Mutating an antibody Fv against bacterial riboflavin kinase

The starting design is an antibody Fv, a pair of heavy and light variable domains, modelled against a bacterial riboflavin kinase.

Target sequence: MNASTYKIRGKIVEGLREAGNFTQIPWVRRQFIEKLSIDPYPGTLNLEIADPESLQSFNALKTKKGLEITPEDPSFCSAQCYPVLINGQFRAAIIFPLVKDYPENKMELIASKNIKEALSVKAGDEMEVEVL

Starting design: VH: QVQLTESGPGLVAPSQSLSITCTVSGFSLSTNPVHWVRQPPGKGLEWLVVIFSKGYKHYNSALKSRLSISKDNSKSQVFLKMNSLQTDDTAMYYCARLDDDDYWGQGTTLTVSS VL: DIELTQSPATLSVTPGDSVSLSCRASQSVLKVLHWYQQKSHESPRLLIKYASKLESGIPSRFSGSGSGTDFTLSINSVETEDFGMYFCQQSLYLPYTFGGGTKLEIK

Predicted starting complex, target first:
Amino acid sequence: MNASTYKIRGKIVEGLREAGNFTQIPWVRRQFIEKLSIDPYPGTLNLEIADPESLQSFNALKTKKGLEITPEDPSFCSAQCYPVLINGQFRAAIIFPLVKDYPENKMELIASKNIKEALSVKAGDEMEVEVL
Amino acid sequence: QVQLTESGPGLVAPSQSLSITCTVSGFSLSTNPVHWVRQPPGKGLEWLVVIFSKGYKHYNSALKSRLSISKDNSKSQVFLKMNSLQTDDTAMYYCARLDDDDYWGQGTTLTVSS
Amino acid sequence: DIELTQSPATLSVTPGDSVSLSCRASQSVLKVLHWYQQKSHESPRLLIKYASKLESGIPSRFSGSGSGTDFTLSINSVETEDFGMYFCQQSLYLPYTFGGGTKLEIK
């Protein structure tokens, strides 16, 4: 019997351009590479989670300890990371910043390639994220 | 059609350097990492190094002082160099994609012998 | 570095037997564990990726299970073509690491 696999569906929404700068900070990028084997493409892909089953799974995931990105600059918060497959095949990671009032239905994804280009998707499209 | 092909010197004397070239086709080095893995005769697989698409490198810690990796994206080539060869560096050397997709070259044999 | 320990080192079986091969990681690799088959004078062939996902073209008699530190490759009704070496490999953390291998041989 296989262990339960978290599968979370969401709709692609537009994100802020500022996220691209974060992933390219040297100590951030180094930790993504060494802890997740991902050399991040600038920025994140944002999903809005609306499906009740997906939101329940996402909330359960957030209570689990992920792979931590530890700040080397005291002006930054820690983040928890969860390795995933997009559509069962494409390697990515969920980034969950440990900040107050972070939206409950927002999922940010990083990958080593531009996800929209690699998967030929755009804002409004749905994706399925399988937690590893 | 994705293909990786290794070419190297075959036989090298101890204390000299190894240079092996991996020529790739069917994919771009600007978007895909390439790994090197070796296998001594009759033994297991040893991961050596990766070069990521944007040039970040990570080496096997036991061999880091003797290894270097580089690439030329326009020539679709990845280069592995190992210094100070000894007889226990005798192995089959593979280049491979080990990330989103799995592809291996056929390997090239290195024999280190006087 | 993540150490992957495979057991047994050698498994001698008759065609038609069902077998299980073990891979244990020195710390959790989540589900980021892959299984390879290698026959003499050939490059490794991916069988299972991400603990349990069967690679395209691989017979359904192969299956994988586990997560964290303990993983199993199962072969239901071994065929003569299945004899050879089997390696596990993790790709969560750099450096990537391989297990020492299990030799599946005819009894």
């Amino acid at each position: 019997m296989n262990a339960s696999t978290y599968k979370i569906r969401g709709k692609i929404v537009e994100g802020l351009r500022e996220a691209g700068n974060f992933t390219q900070i040297p100590w951030v990028r180094r930790q993504f590479i060494e802890k997740l084997s991902i050399d991040p493409y600038p920025g994140t892909l944002n999903l809005e989670i609306a499906d009740p089953e997906s939101l329940q799974s996402f909330n359960a995931l957030k209570t689990k300890k992920g792979l931590e990105i530890t700040p080397e600059d005291p002006s930054f918060c820690s983040a928890q990371c969860y390795p995933v497959l997009i559509n069962g095949q494409f390697r990515a990671a969920i980034i969950f910043p440990l900040v107050k009032d972070y939206p409950e239905n927002k999922m940010e994804l990083i990958a080593s390639k531009n996800i929209k280009e690699a998967l030929s998707v755009k804002a409004g499209d749905e994706m399925e994220v399988e937690v590893l | 059609q994705v293909q990786l092909t290794e070419s190297g010197p075959g036989l090298v004397a101890p204390s000299q350097s190894l240079s092996i070239t991996c020529t790739v086709s069917g994919f771009s080095l600007s978007t895909n990492p390439v790994h090197w893995v070796r296998q001594p005769p009759g033994k297991g697989l040893e991961w050596l190094v990766v070069i990521f698409s944007k040039g970040y490198k990570h080496y096997n810690s036991a061999l880091k002082s003797r290894l270097s990796i580089s690439k030329d994206n326009s020539k679709s080539q990845v280069f592995l160099k190992m210094n100070s060869l000894q007889t226990d560096d005798t192995a089959m050397y593979y280049c491979a994609r080990l990330d989103d997709d799995d592809y291996w070259g056929q390997g090239t044999t290195l024999t280190v012998s006087s | 570095d993540i150490e992957l320990t495979q057991s047994p080192a050698t498994l001698s079986v008759t065609p038609g037997d069902s077998v299980s091969l073990s891979c244990r990681a020195s710390q959790s690799v989540l589900k980021v564990l892959h299984w390879y088959q290698q026959k003499s004078h050939e490059s490794p062939r991916l069988l299972i990726k991400y603990a349990s996902k069967l690679e395209s073209g691989i017979p359904s008699r192969f299956s994988g299970s586990g997560s964290g530190t303990d993983f199993t490759l199962s072969i239901n009704s071994v065929e003569t073509e299945d004899f050879g070496m089997y390696f596990c490999q993790q790709s969560l953390y750099l450096p990537y690491t391989f297990g020492g291998g299990t030799k599946l041989e005819i009894k």

Every structure and outcome here is predicted, and none is measured. Numbering is sequential along each chain. Antibody residues are marked heavy or light, and all others belong to the target.

In CDR-H2, heavy Phe52 and Tyr56 rest on Ile33 of a target helix, while heavy Lys54 pairs with Asp39. CDR-L3 lies along the same helix and hydrogen-bonds through its backbone to the target's Ser37 and Arg91. Light Tyr50 covers Leu85, Arg91 and Leu132, and light Lys53 pairs with Glu130. Each trial mutates the template, meaning the best design so far.

1. Heavy Phe52 touches Ile33 and Asp39. Is the heavy F52I variant predicted to bind worse than the template? Result: Yes, it is worse. Isoleucine keeps Asp39 but loses Ile33, and heavy Lys54 trades its salt bridge for contact with Arg29. The shorter, branched side chain probably cannot span the surface that the ring covers.

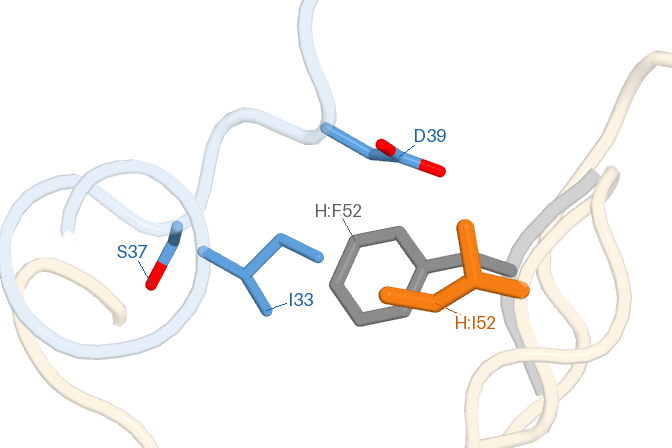
Heavy F52I beside Ile33, Ser37 and Asp39, with the old side chain gray, the new one orange and target residues blue. Only one of the repeated predictions is pictured each time, with dashes for its possible hydrogen bonds; the text follows the consensus of the predictions, so the two can differ.

2. Heavy Phe52 and light Leu94 both lean on Ile33. Does heavy F52M with light L94F leave predicted binding better or worse? Result: Much worse. Methionine loses Ile33. The new light-chain ring touches Ile33 and Ser37, while light Tyr96 leaves Ser37. Uncovering Ile33 may again be costly, though the two effects cannot be separated.

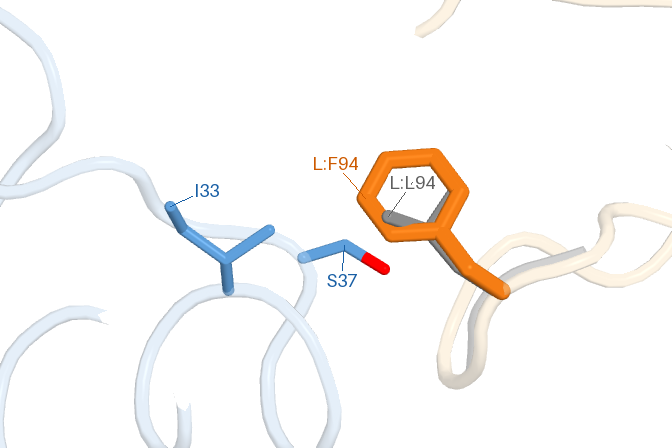
Light L94F beside target Ile33 and Ser37.

3. Heavy Asp100 hydrogen-bonds to the backbone of Arg91; light Leu92 touches Leu67 and bonds through its backbone to Ser37. Would you regret ordering heavy D100E with light L92R? Result: Probably; predicted binding gets far worse. Both hydrogen bonds disappear, as does the salt bridge of heavy Lys54, although the new arginine still meets Leu67. Either longer side chain could be disturbing the close spacing that these bonds need.

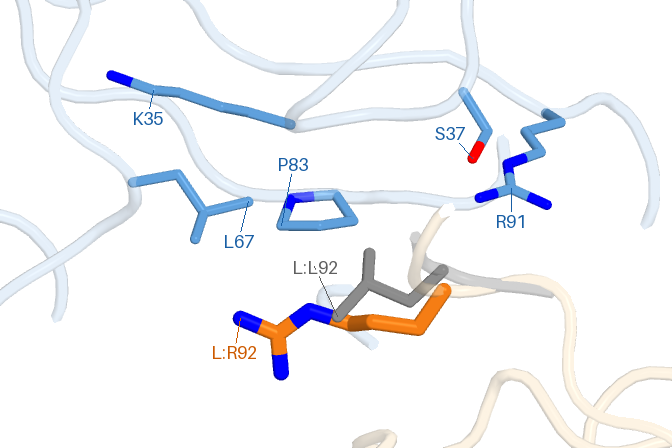
Light L92R among target Ser37, Leu67, Pro83 and Arg91.

4. Heavy Phe52 and Tyr56 share Ile33. What is the binding outcome of heavy F52I with heavy Y56F? Result: A large predicted reduction. The variant has no reliable placement on the target, so its contacts cannot be read. Since heavy F52I alone costs less, removing the tyrosine hydroxyl may add to the damage in this setting.

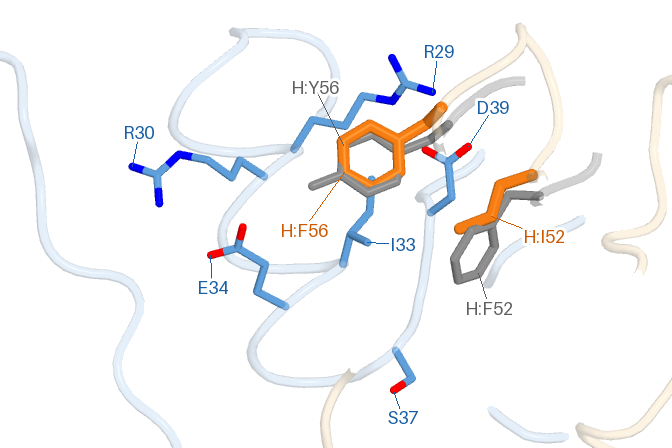
Heavy F52I and Y56F near target Arg29, Ile33, Glu34 and Asp39.

5. Light Tyr50 lies against Leu85, Arg91 and Leu132, and heavy Phe52 against Ile33 and Asp39. Is a variant carrying heavy F52L and light Y50D expected to bind worse than the template? Result: Yes, far worse. How it docks is uncertain. Removing an aromatic ring from each of two patches plausibly sacrifices too much packing.

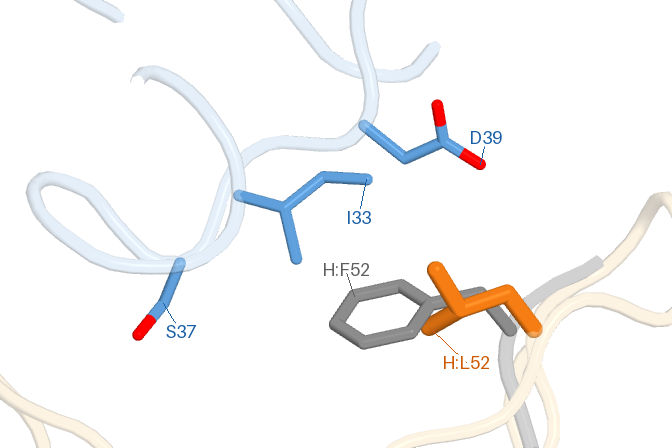
Heavy F52L, laid onto the template's pose, with target Ile33, Ser37 and Asp39.

6. Light Val32 only grazes Arg91 and Leu132, and light Ser52 makes no lasting contact. Does light V32Y with light S52N leave modelled binding better or worse? Result: Much worse. The tyrosine reaches Pro83, Arg91 and Leu132, and the asparagine stays clear of the target. Light Tyr50 stops packing against Arg91, so the added ring may crowd a useful neighbour, though neither mutation is tested alone.

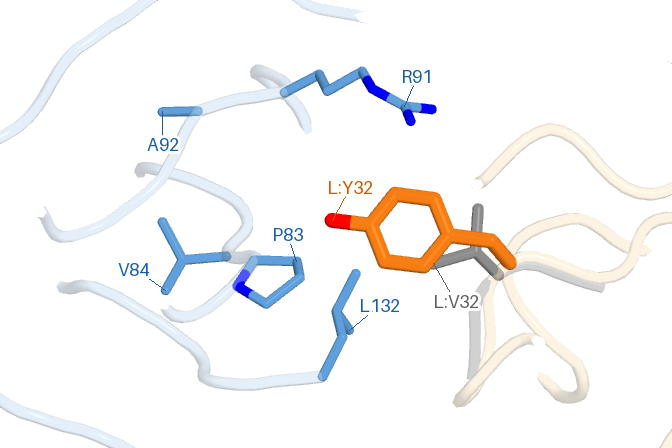
Light V32Y beside target Pro83, Arg91 and Leu132.

7. Besides its packing, light Tyr50 forms a hydrogen bond to Arg91. Is light Y50R a mutation you would regret ordering? Result: Probably; computed binding falls sharply. No dependable pose emerges. Arginine likely suits this site poorly because it replaces a ring between two leucines with a positive charge next to Arg91.

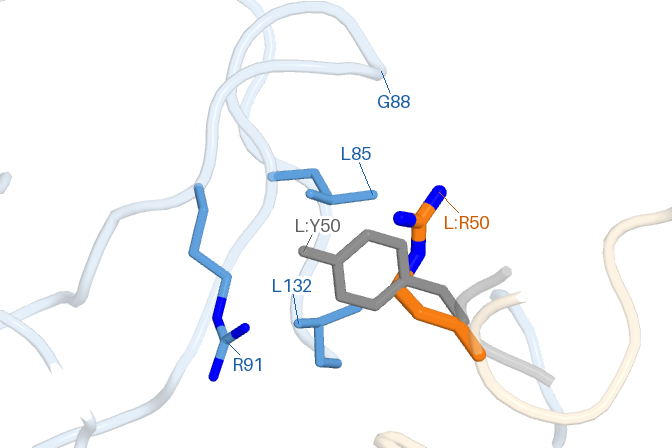
Light Y50R beside target Leu85, Arg91 and Leu132.

8. Light Tyr93 rests on Lys35 and Leu67, and light Leu94 on Ile33. What is the outcome of light Y93K with light L94F? Result: A reduction in predicted binding. The lysine only brushes Glu34 and Lys35, while the phenylalanine meets Ile33 and Ser37. Weaker packing and like charge at Lys35 could be responsible, but so could the bulkier ring.

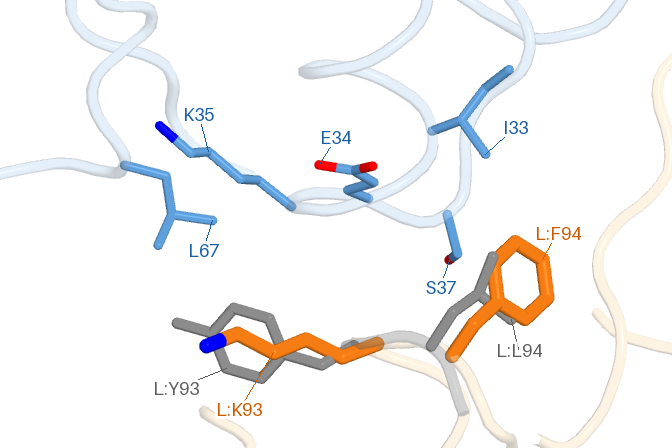
Light Y93K and L94F near target Ile33, Lys35, Ser37 and Leu67.

9. Heavy Lys54 sits near Arg29, pairs with Asp39 and bonds to the backbone of Pro40; heavy Tyr56 touches Ile33. Is heavy K54R with heavy Y56R predicted to bind worse than the template? Result: No, it is better, and both mutations enter the template. Heavy Arg54 keeps the Pro40 bond, adds one to Gln24 and touches Pro42, though the salt bridge is absent in this model. Heavy Arg56 stretches across Arg29, Ile33 and Asp39. The pair's wider reach seems to outweigh the like charge of Arg29.

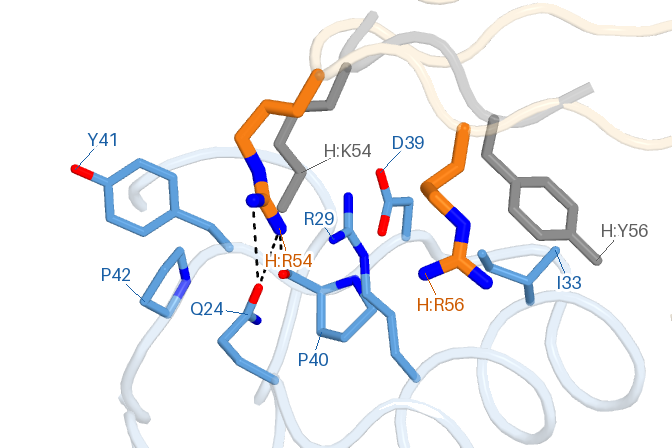
Heavy K54R and Y56R among target Gln24, Arg29, Ile33, Asp39, Pro40 and Pro42.

10. Heavy Thr31, in CDR-H1, hardly reaches Lys113. Does heavy T31I leave binding better or worse? Result: Neither; predicted binding looks about equal, so the template keeps threonine. Isoleucine settles against Lys113, which also gains a salt bridge with heavy Asp100, while light Lys31 loses a bond to the backbone of Ser4. The gains and the loss may cancel.

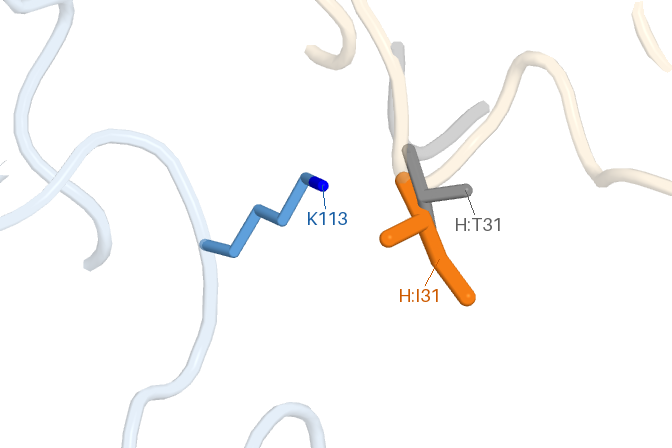
Heavy T31I beside target Lys113.

11. Heavy Arg54 engages Gln24, Pro40 and Pro42; light Leu94 touches Ile33 and Ser37 and shares a backbone hydrogen bond with Glu34. Would you regret ordering heavy R54T with light L94I? Result: Probably; modelled binding gets worse. Threonine bonds to Arg29 and Asp39 instead, and isoleucine retains only Ser37. Both positions give up contacts, so either may contribute.

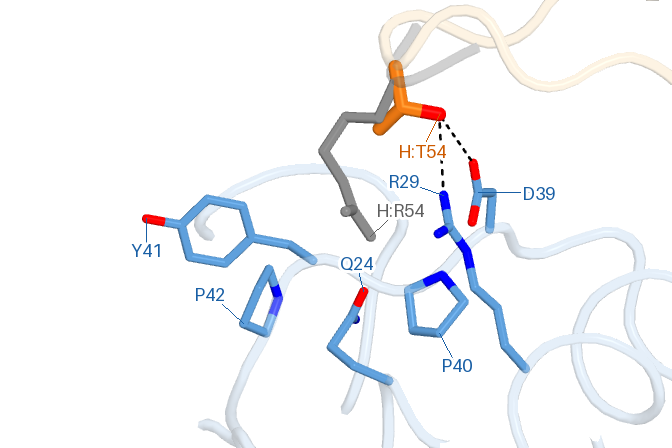
Heavy R54T near target Gln24, Arg29, Asp39 and Pro40.

12. Heavy Arg54 hydrogen-bonds to Gln24 and the Pro40 backbone and lies against Pro42. What is the outcome of heavy R54N alone? Result: A large reduction in predicted binding. Asparagine replaces those contacts with a bond to Asp39, and heavy Arg56 loses its packing there. A short, neutral side chain apparently cannot stand in for a long, positive one.

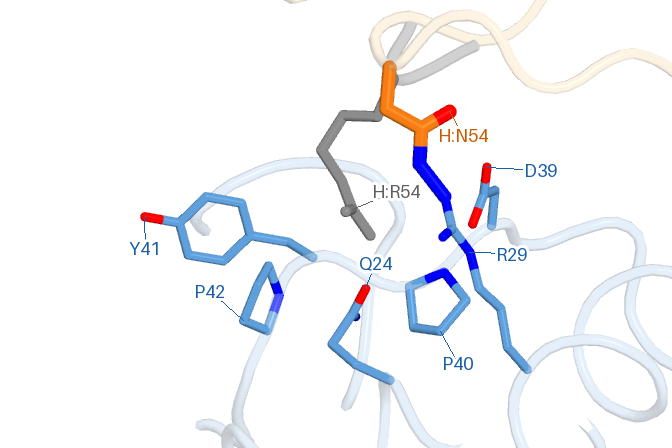
Heavy R54N near target Gln24, Asp39, Pro40 and Pro42.

13. Light Tyr93, in CDR-L3, contacts Lys35 and Leu67. Is the light Y93P variant expected to bind worse than the template? Result: No, it is better, and it becomes the template. Proline keeps Lys35 and gives up Leu67, and light Lys31 loses its Ser4 bond. Next to the proline, light Leu92 gains a backbone-to-backbone hydrogen bond with Ser37. Proline restricts backbone rotation, so it may hold the loop in a shape suited to that bond.

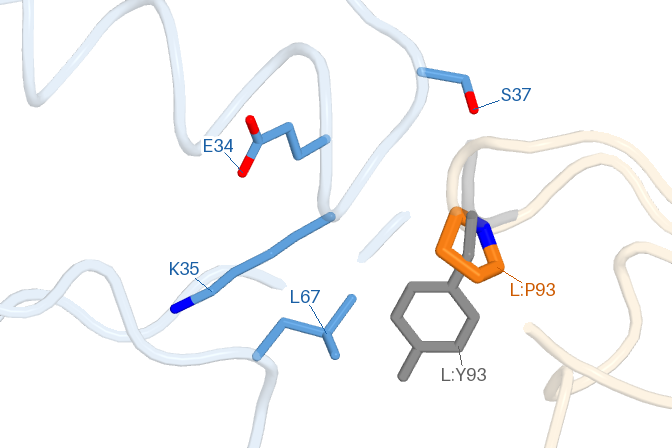
Light Y93P beside target Lys35, Ser37 and Leu67.

14. Light Leu92 now touches Pro83 while its backbone bonds to Ser37. Does light L92E leave predicted binding better or worse? Result: Much worse. The pose is too uncertain to interpret in detail. A likely cost is placing a charged group where leucine meets a nonpolar surface.

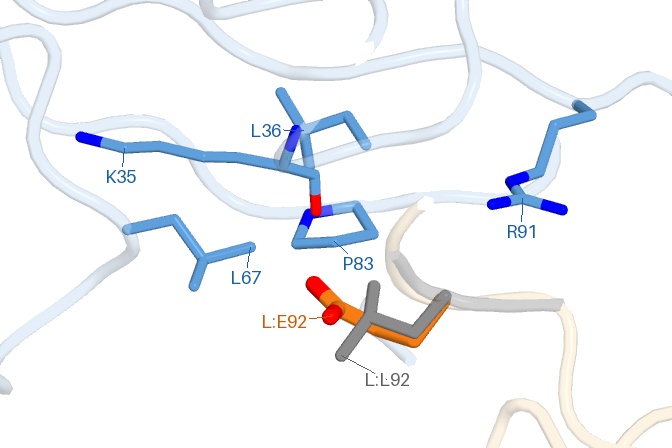
Light L92E, laid onto the template's pose, with target Leu67, Pro83 and Arg91.

The best design overall carries heavy K54R, heavy Y56R and light Y93P. It is predicted to bind better than the starting design, and its confidently modelled interface includes a salt bridge from heavy Arg54 to Asp39.

Final design: VH: QVQLTESGPGLVAPSQSLSITCTVSGFSLSTNPVHWVRQPPGKGLEWLVVIFSRGRKHYNSALKSRLSISKDNSKSQVFLKMNSLQTDDTAMYYCARLDDDDYWGQGTTLTVSS VL: DIELTQSPATLSVTPGDSVSLSCRASQSVLKVLHWYQQKSHESPRLLIKYASKLESGIPSRFSGSGSGTDFTLSINSVETEDFGMYFCQQSLPLPYTFGGGTKLEIK

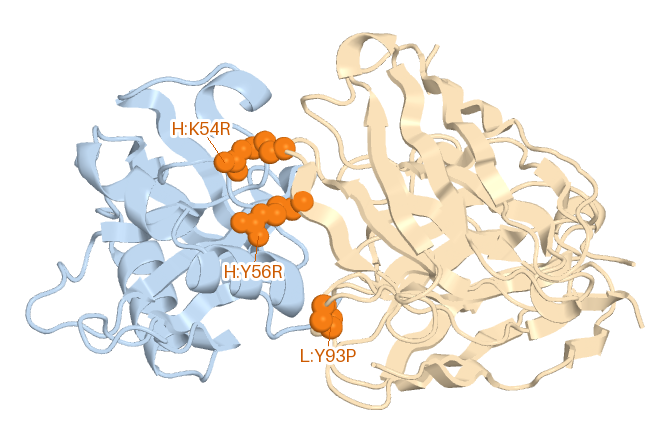
The final complex, with the target pale blue, the antibody pale orange and side chains that differ from the start as orange spheres.

So what does this target want? Around Ile33 and the loop from Asp39 to Pro42, the predictions favor phenylalanine at heavy 52 and arginines together at heavy 54 and 56. On the patch formed by Leu85, Arg91 and Leu132, they favor tyrosine at light 50. Near Ser37, they favor proline at light 93 between leucines at light 92 and 94, with the loop's backbone supplying hydrogen bonds.

The predictions argue against removing the ring at heavy 52, shortening heavy 54, or putting arginine at light 50 or glutamate at light 92. Lengthening heavy Asp100 and enlarging light Val32 or light Leu94 also look unfavorable, although that evidence comes only from paired mutations.